# Mutating a minibinder against (R)-specific enoyl-CoA hydratase

The target is a bacterial (R)-specific enoyl-CoA hydratase.

Target sequence: MNAAFQPTDPSVDHVDQIAFEDLVIGQTAEIRHEVSEEGVRTFAHLTGDTNPIHLSEAYAANTRFGGRIAHGLYTASLISAVLGTKLPGPGAVYLSQTMKFRAPVRLGDVVVTQVEITALDPGRQRATFFCTCSVGDKVVLDGEAQVMVPSRSEIEAELA

Starting binder sequence: RILSAKEIREIAERTYERAKNGLISTETNKTSLAQLIEQYIALAKKDGKTDVEEDAKKLLEELEGKDDEADILALEEKLIAMAKAYEASQ

Predicted starting complex, target first:
Amino acid sequence: MNAAFQPTDPSVDHVDQIAFEDLVIGQTAEIRHEVSEEGVRTFAHLTGDTNPIHLSEAYAANTRFGGRIAHGLYTASLISAVLGTKLPGPGAVYLSQTMKFRAPVRLGDVVVTQVEITALDPGRQRATFFCTCSVGDKVVLDGEAQVMVPSRSEIEAELA
Amino acid sequence: RILSAKEIREIAERTYERAKNGLISTETNKTSLAQLIEQYIALAKKDGKTDVEEDAKKLLEELEGKDDEADILALEEKLIAMAKAYEASQ
Repeated sequence: MNAAFQPTDPSVDHVDQIAFEDLVIGQTAEIRHEVSEEGVRTFAHLTGDTNPIHLSEAYAANTRFGGRIAHGLYTASLISAVLGTKLPGPGAVYLSQTMKFRAPVRLGDVVVTQVEITALDPGRQRATFFCTCSVGDKVVLDGEAQVMVPSRSEIEAELA
Repeated sequence: RILSAKEIREIAERTYERAKNGLISTETNKTSLAQLIEQYIALAKKDGKTDVEEDAKKLLEELEGKDDEADILALEEKLIAMAKAYEASQ
């Protein structure tokens, strides 16, 4: 049986792309995300990281954390969401990410993830981002991302 | 677009603190600072402030010769001070 791939969500078929030339140092974007039990369970199933510190309140209550915590990489994945949907947005290629986990993230926390352009390399069409995830006033994760961003001419050539 | 003196100061202050606290590499800090100085040069040129433009070009030349974190941070402090004075003059 040969079935062609069909898009399942046509609302994402239209794409507004930011060209490399439109980026400026100091530019920021962010998202807010509430960490839910279902989200953490889905991440565990998807990745295979079923460590009971993330899934079992009974187990986690007896740890130094006193309760369940989200996977560090669940929180880190929110950086990809900002980079891929907001700044630079669609068309960008995520090349590298450094990160340091500063504090645990708990179920029910609202994580604000912000990225800021700290450097632009026109010769390689690369933008460098300083990234943070915060719960309230506390930074729980920070790091640096490198992203390749298409030029205006590349975007226009793709639409031609 | 050309950043305002306030925007340049605020970005430089954030970058300085991140570098001082080891949150970004020396290479990233140097590149960011060079690009902020270029923005400051463009701003000074746009506003016809020839003496400021010349001072900023000298700062950029000084930065090109520095690879040590302490030296780069010192030049960043100079840009912050220059942008603050520019801001106050508006």

All structures and binding effects described here come from computation, not from measurement.

## 1. I11V and T15N

What happens when the starting binder, the first parent, receives I11V and T15N in helix 1?

Prediction: The pair is expected to help binding. V11 rests against target G26 as the larger isoleucine does, while N15 grazes target T118 from a position where threonine has no lasting contact. These small differences do not show which mutation matters. The mutant, now the best design so far, becomes the parent.

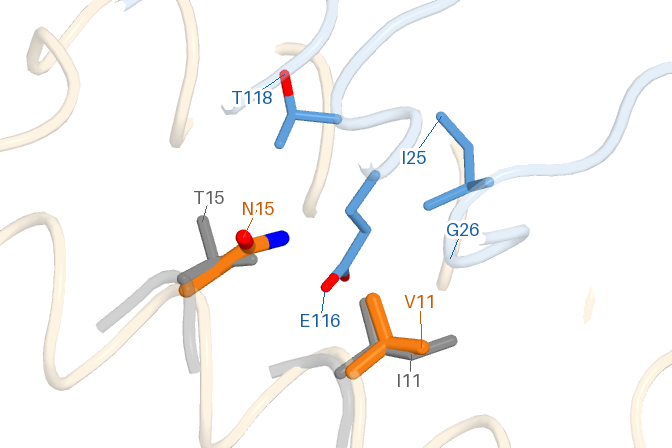
Binder mutations I11V and T15N near target I25, G26, E116 and T118, with old side chains in gray, new ones in orange and target residues in blue. Throughout, dashed lines are the polar contacts of just the one model drawn; the description keeps to bonds found in a majority of the models.

## 2. L3V

How does binding respond to L3V, in the loop at the binder's N terminus?

Prediction: Binding is predicted to weaken sharply. L3 lies against target V24, whereas the shorter valine hardly reaches it. Both side chains are hydrophobic, so leucine's extra length probably makes the difference. The parent keeps L3.

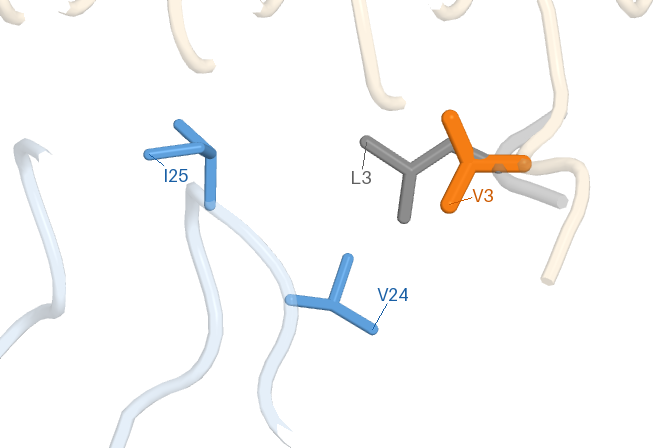
Binder mutation L3V beside target V24 and I25.

## 3. R14L

What follows when R14L replaces a charged side chain in helix 1 with a hydrophobic one?

Prediction: This mutation is expected to hurt badly. R14 presses against target E116 and forms a salt bridge with it. The mutant cannot be placed reliably on the target, so its contacts are unknown, but leucine's inability to pair with a carboxylate is a likely cause. R14 stays.

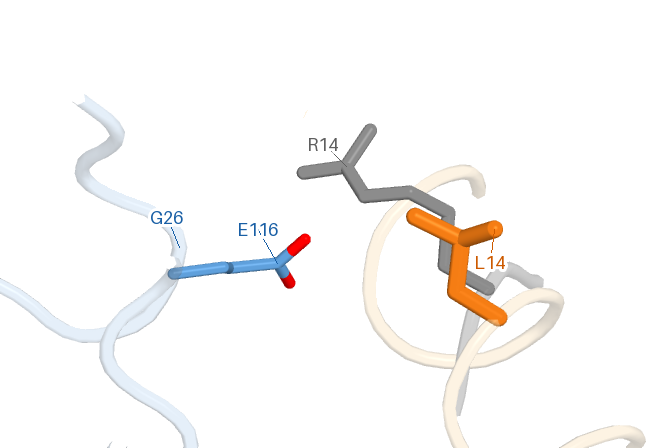
Binder mutation R14L with target G26 and E116.

## 4. V11Y

What is the effect of putting an aromatic ring into helix 1 with V11Y?

Prediction: Tyrosine is predicted to weaken binding greatly. V11 contacts target G26; Y11 contacts both I25 and G26, and binder T28 gains packing against target E144. The added contacts do not explain the loss, though a bulky ring may sit poorly so close to the target's backbone. The parent retains V11.

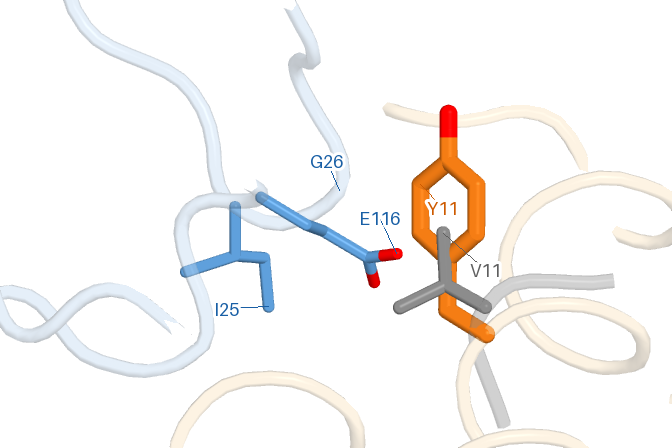
Binder mutation V11Y near target I25, G26 and E116.

## 5. N29T and E76F

How does a mutant with N29T in helix 2 and E76F in helix 4 compare with the parent?

Prediction: Together they are predicted to strengthen binding. Neither position makes a persistent target contact before or after. Elsewhere, binder N15 settles against target T118, binder I24 meets target E144, and the backbone of binder S25 hydrogen-bonds to E144. The effect may be indirect, through a shift in how the binder sits, and neither mutation can be credited alone. Both are carried forward.

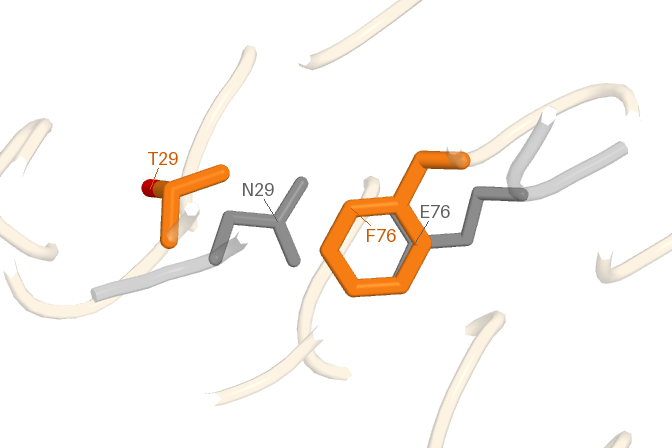
Binder mutations N29T and E76F, with no target residue near enough to draw.

## 6. V11I and N15T

What happens if V11I and N15T restore the original helix 1 in this parent?

Prediction: The reversal is expected to hurt. In the parent, V11 touches target I25 and G26, and N15 rests on target T118. I11 keeps only G26, and T15 has no stable partner. This agrees with the first mutant: valine and asparagine seem to fit better as a pair, and both remain.

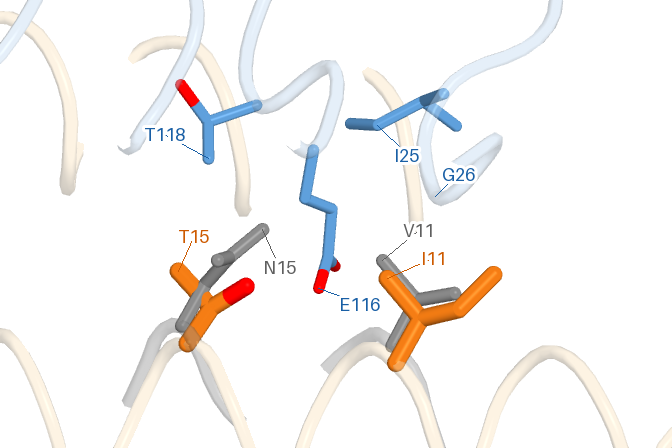
Binder mutations V11I and N15T with target I25, G26, E116 and T118.

## 7. V11S and L23Y

How does the binder fare with V11S in helix 1 and L23Y in the following loop?

Prediction: Much weaker binding is predicted. S11 only brushes target I25, G26 and E116, where valine sits firmly on I25 and G26. Y23 keeps leucine's contact with target F130 and also reaches R102 and D142. Meanwhile, binder N15 loses its packing on target T118, and binder S25 its backbone hydrogen bond to target E144. Serine may be too small and polar, or tyrosine may displace the loop; the two cannot be separated here. Neither is kept.

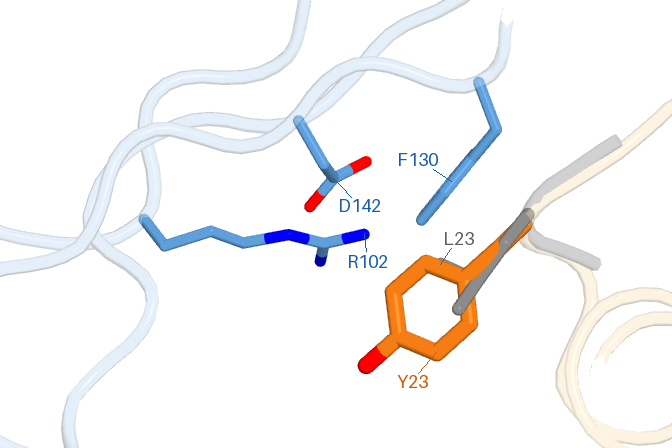
Binder mutation L23Y among target R102, F130 and D142.

## 8. R1L and R18E

What comes of combining R1L, at the N terminus, with the charge reversal R18E in helix 1?

Prediction: The combination is expected to hurt severely. L1 packs against target V24, which R1 only skims. E18 still touches target F130, but arginine's salt bridge to target E116 gives way to neighboring negative charges.

Other contacts shift too. Binder R14 gains a hydrogen bond to the target G26 backbone, binder N15 trades packing on target T118 for a hydrogen bond to E116, and binder I24 and S25 lose their contacts with target E144. Charge repulsion is the likeliest cause, although R1L may contribute. The parent is unchanged.

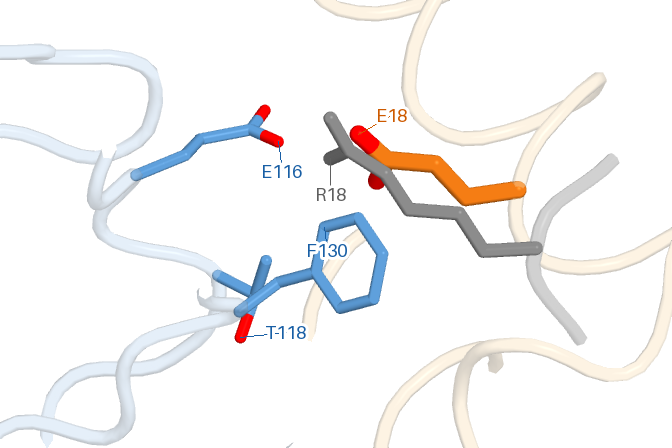
Binder mutation R18E near target E116, T118 and F130.

## 9. L36K

What does a lysine in helix 2, introduced by L36K, do to binding?

Prediction: It is predicted to weaken binding drastically. L36 makes a hydrophobic contact with target I25, and no dependable arrangement of the complex emerges with K36. Plausibly, covering a charged amino group with a nonpolar surface costs too much in lost hydration. L36 is retained.

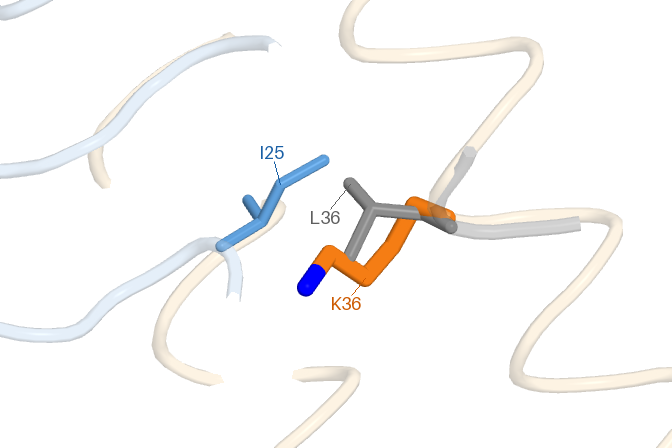
Binder mutation L36K next to target I25.

## 10. T28L

How does T28L, exchanging a small polar residue in helix 2 for a larger nonpolar one, turn out?

Prediction: Leucine is expected to help. T28 touches target E144 and hydrogen-bonds to it, while L28 lies against target T118 and T128 instead. Binder N15 loses its packing on T118, and binder I24 and S25 lose their E144 contacts. Hydrophobic packing on the threonines, each of which carries a methyl group, apparently outweighs these losses. This mutant becomes the parent.

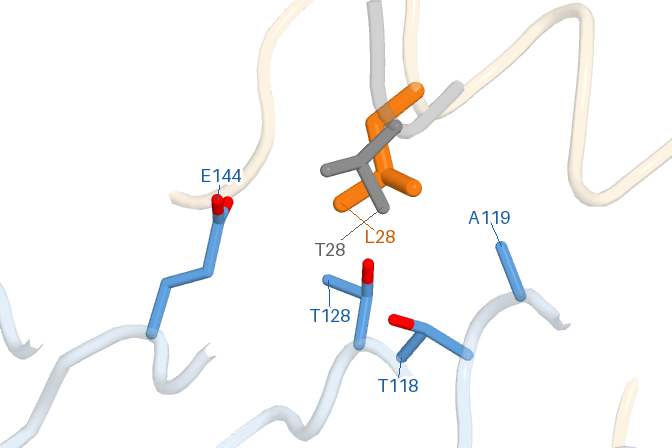
Binder mutation T28L with target T118, A119, T128 and E144.

## 11. L28V and S32A

What results from trimming two side chains in helix 2 with L28V and S32A?

Prediction: These mutations are predicted to weaken binding. V28 only grazes target T118, T128 and E144, lacking leucine's close fit on the threonines. A32 lightly touches target I25 and T118 but has no hydroxyl to keep serine's hydrogen bond to the T118 backbone. Either loss could be responsible, and new packing of binder T31 on target A119 and binder Q35 on target I25 seems not to compensate. L28 and S32 stay.

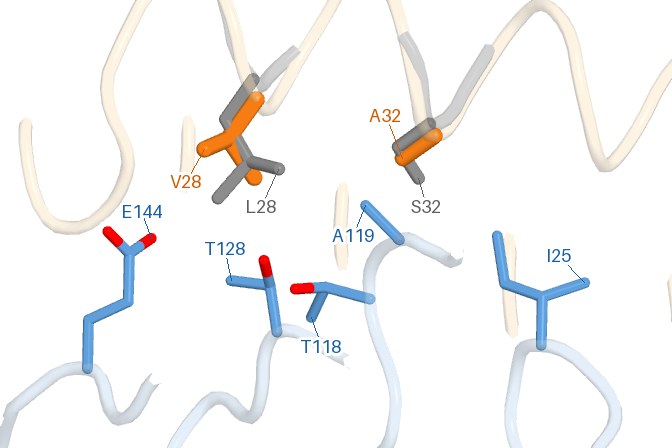
Binder mutations L28V and S32A near target I25, T118, A119, T128 and E144.

## 12. R18Q

What happens when R18Q alone places a neutral polar side chain in helix 1?

Prediction: Glutamine is expected to hurt a great deal. Q18 still contacts target F130, but a hydrogen bond replaces the salt bridge to target E116. Binder R14 and N15 gain hydrogen bonds to the target's G26 backbone and E116, respectively, while binder S32 loses its bond to the target T118 backbone. Taken with R18E, this suggests that the position needs a positive charge, and that avoiding repulsion is not enough. The parent keeps R18.

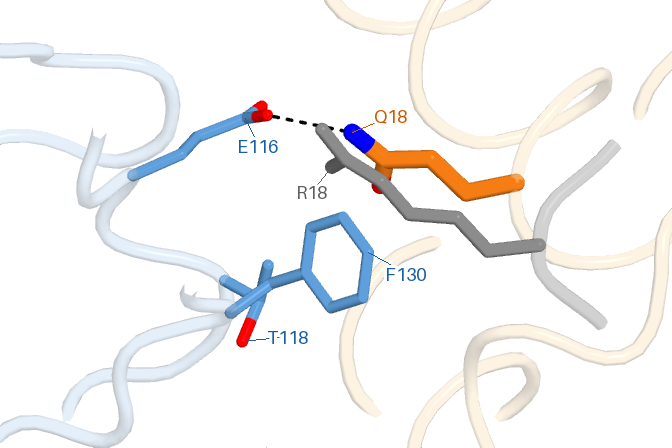
Binder mutation R18Q beside target E116, T118 and F130.

## 13. E17A and Q35D

How is binding affected by E17A in helix 1 together with Q35D in helix 2?

Prediction: Binding is predicted to weaken. Binder position 17 has no lasting target contact with either residue. D35 preserves glutamine's hydrogen bond to the target L120 backbone but loses its packing against A119 and L120, although binder T31 now meets A119. The shorter, charged aspartate is the more likely cause, but an effect of E17A cannot be excluded. Both are dropped.

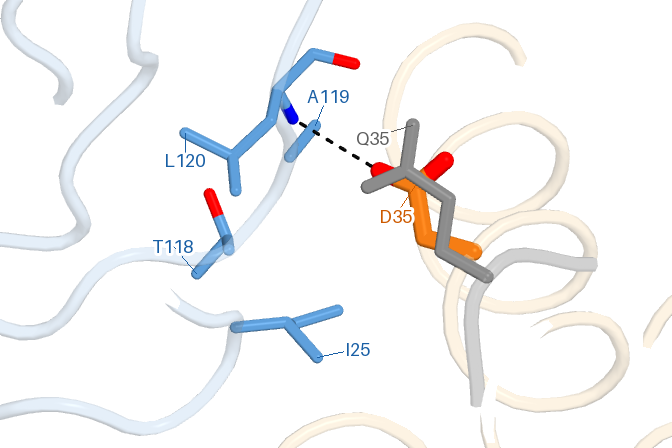
Binder mutation Q35D with target I25, T118, A119 and L120.

## 14. Q35F

What if the same helix 2 position takes an aromatic ring, through Q35F?

Prediction: Phenylalanine is expected to hurt heavily. Q35 both lies along target A119 and L120 and hydrogen-bonds to the L120 backbone. The mutant's placement is too uncertain to describe its contacts. The ring cannot make that hydrogen bond and may also be too bulky. Q35 remains.

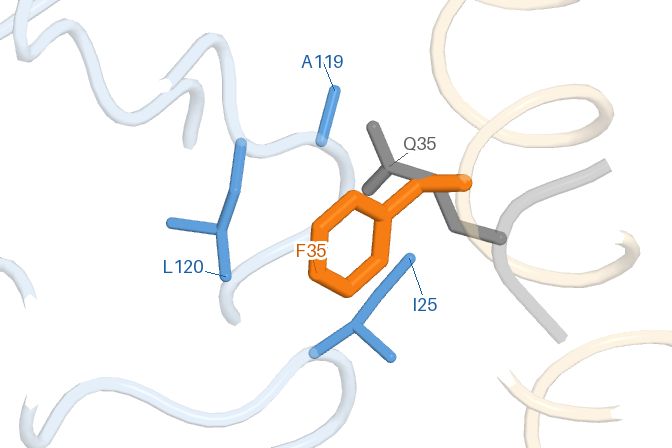
Binder mutation Q35F near target I25, A119 and L120.

## 15. N15I and L28T

What is the outcome of pairing N15I in helix 1 with L28T in helix 2?

Prediction: The pair is predicted to weaken binding. I15 sits against target T118, which N15 only brushes. T28, however, makes just glancing contact with target T118 and E144, giving up leucine's packing on T118 and T128. Since T28L alone is expected to help, reversing it probably explains the decline, and the effect of N15I itself is unknown. The parent stands.

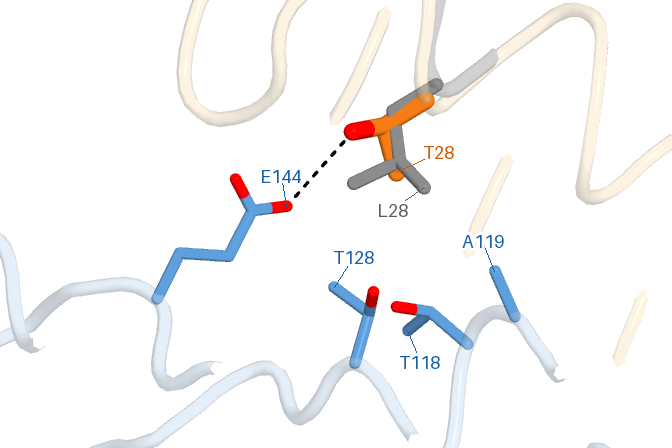
Binder mutation L28T with target T118, A119, T128 and E144.

## The best design

The best design overall is mutant 10, which carries I11V, T15N, T28L, N29T and E76F. It is predicted to bind far more strongly than the starting binder, and its interface is modelled with confidence.

Final binder sequence: RILSAKEIREVAERNYERAKNGLISTELTKTSLAQLIEQYIALAKKDGKTDVEEDAKKLLEELEGKDDEADILALFEKLIAMAKAYEASQ

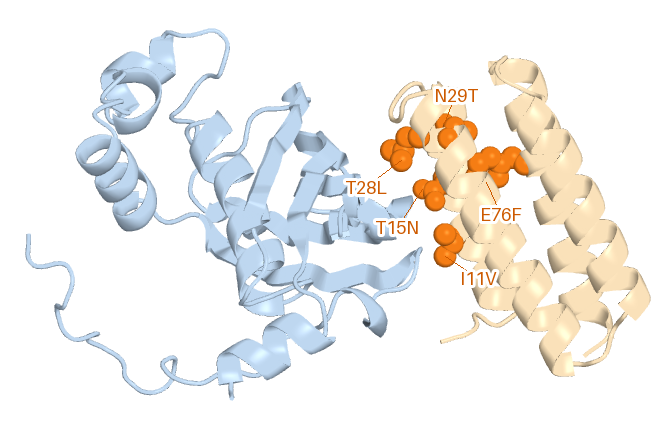
The whole final complex, with the target in pale blue, the binder in pale orange and side chains that differ from the start as orange spheres.

## What this target wants from a binder

The predictions favor positive charge facing target E116, supplied by binder R14 and R18. Around it they favor well-sized hydrophobic side chains: binder L3 on target V24, V11 on target G26, L28 on target T118 and T128, and L36 on target I25. Binder L23 and I24 cover target F130, though neither is mutated alone. Polar side chains suit the target's strand backbone, with binder S32 hydrogen-bonding to T118 and binder Q35 to L120. In the binder, N15 is favored together with V11, and T29 together with F76.

The predictions argue against removing either arginine's charge, shortening binder L3 or L28, placing tyrosine at position 11 or phenylalanine at 35, and putting lysine at 36. Serine at 11 and aspartate at 35 also look unfavorable, though only from paired mutations. Extra contacts alone are a poor guide; matching size and charge to each site appears to matter more.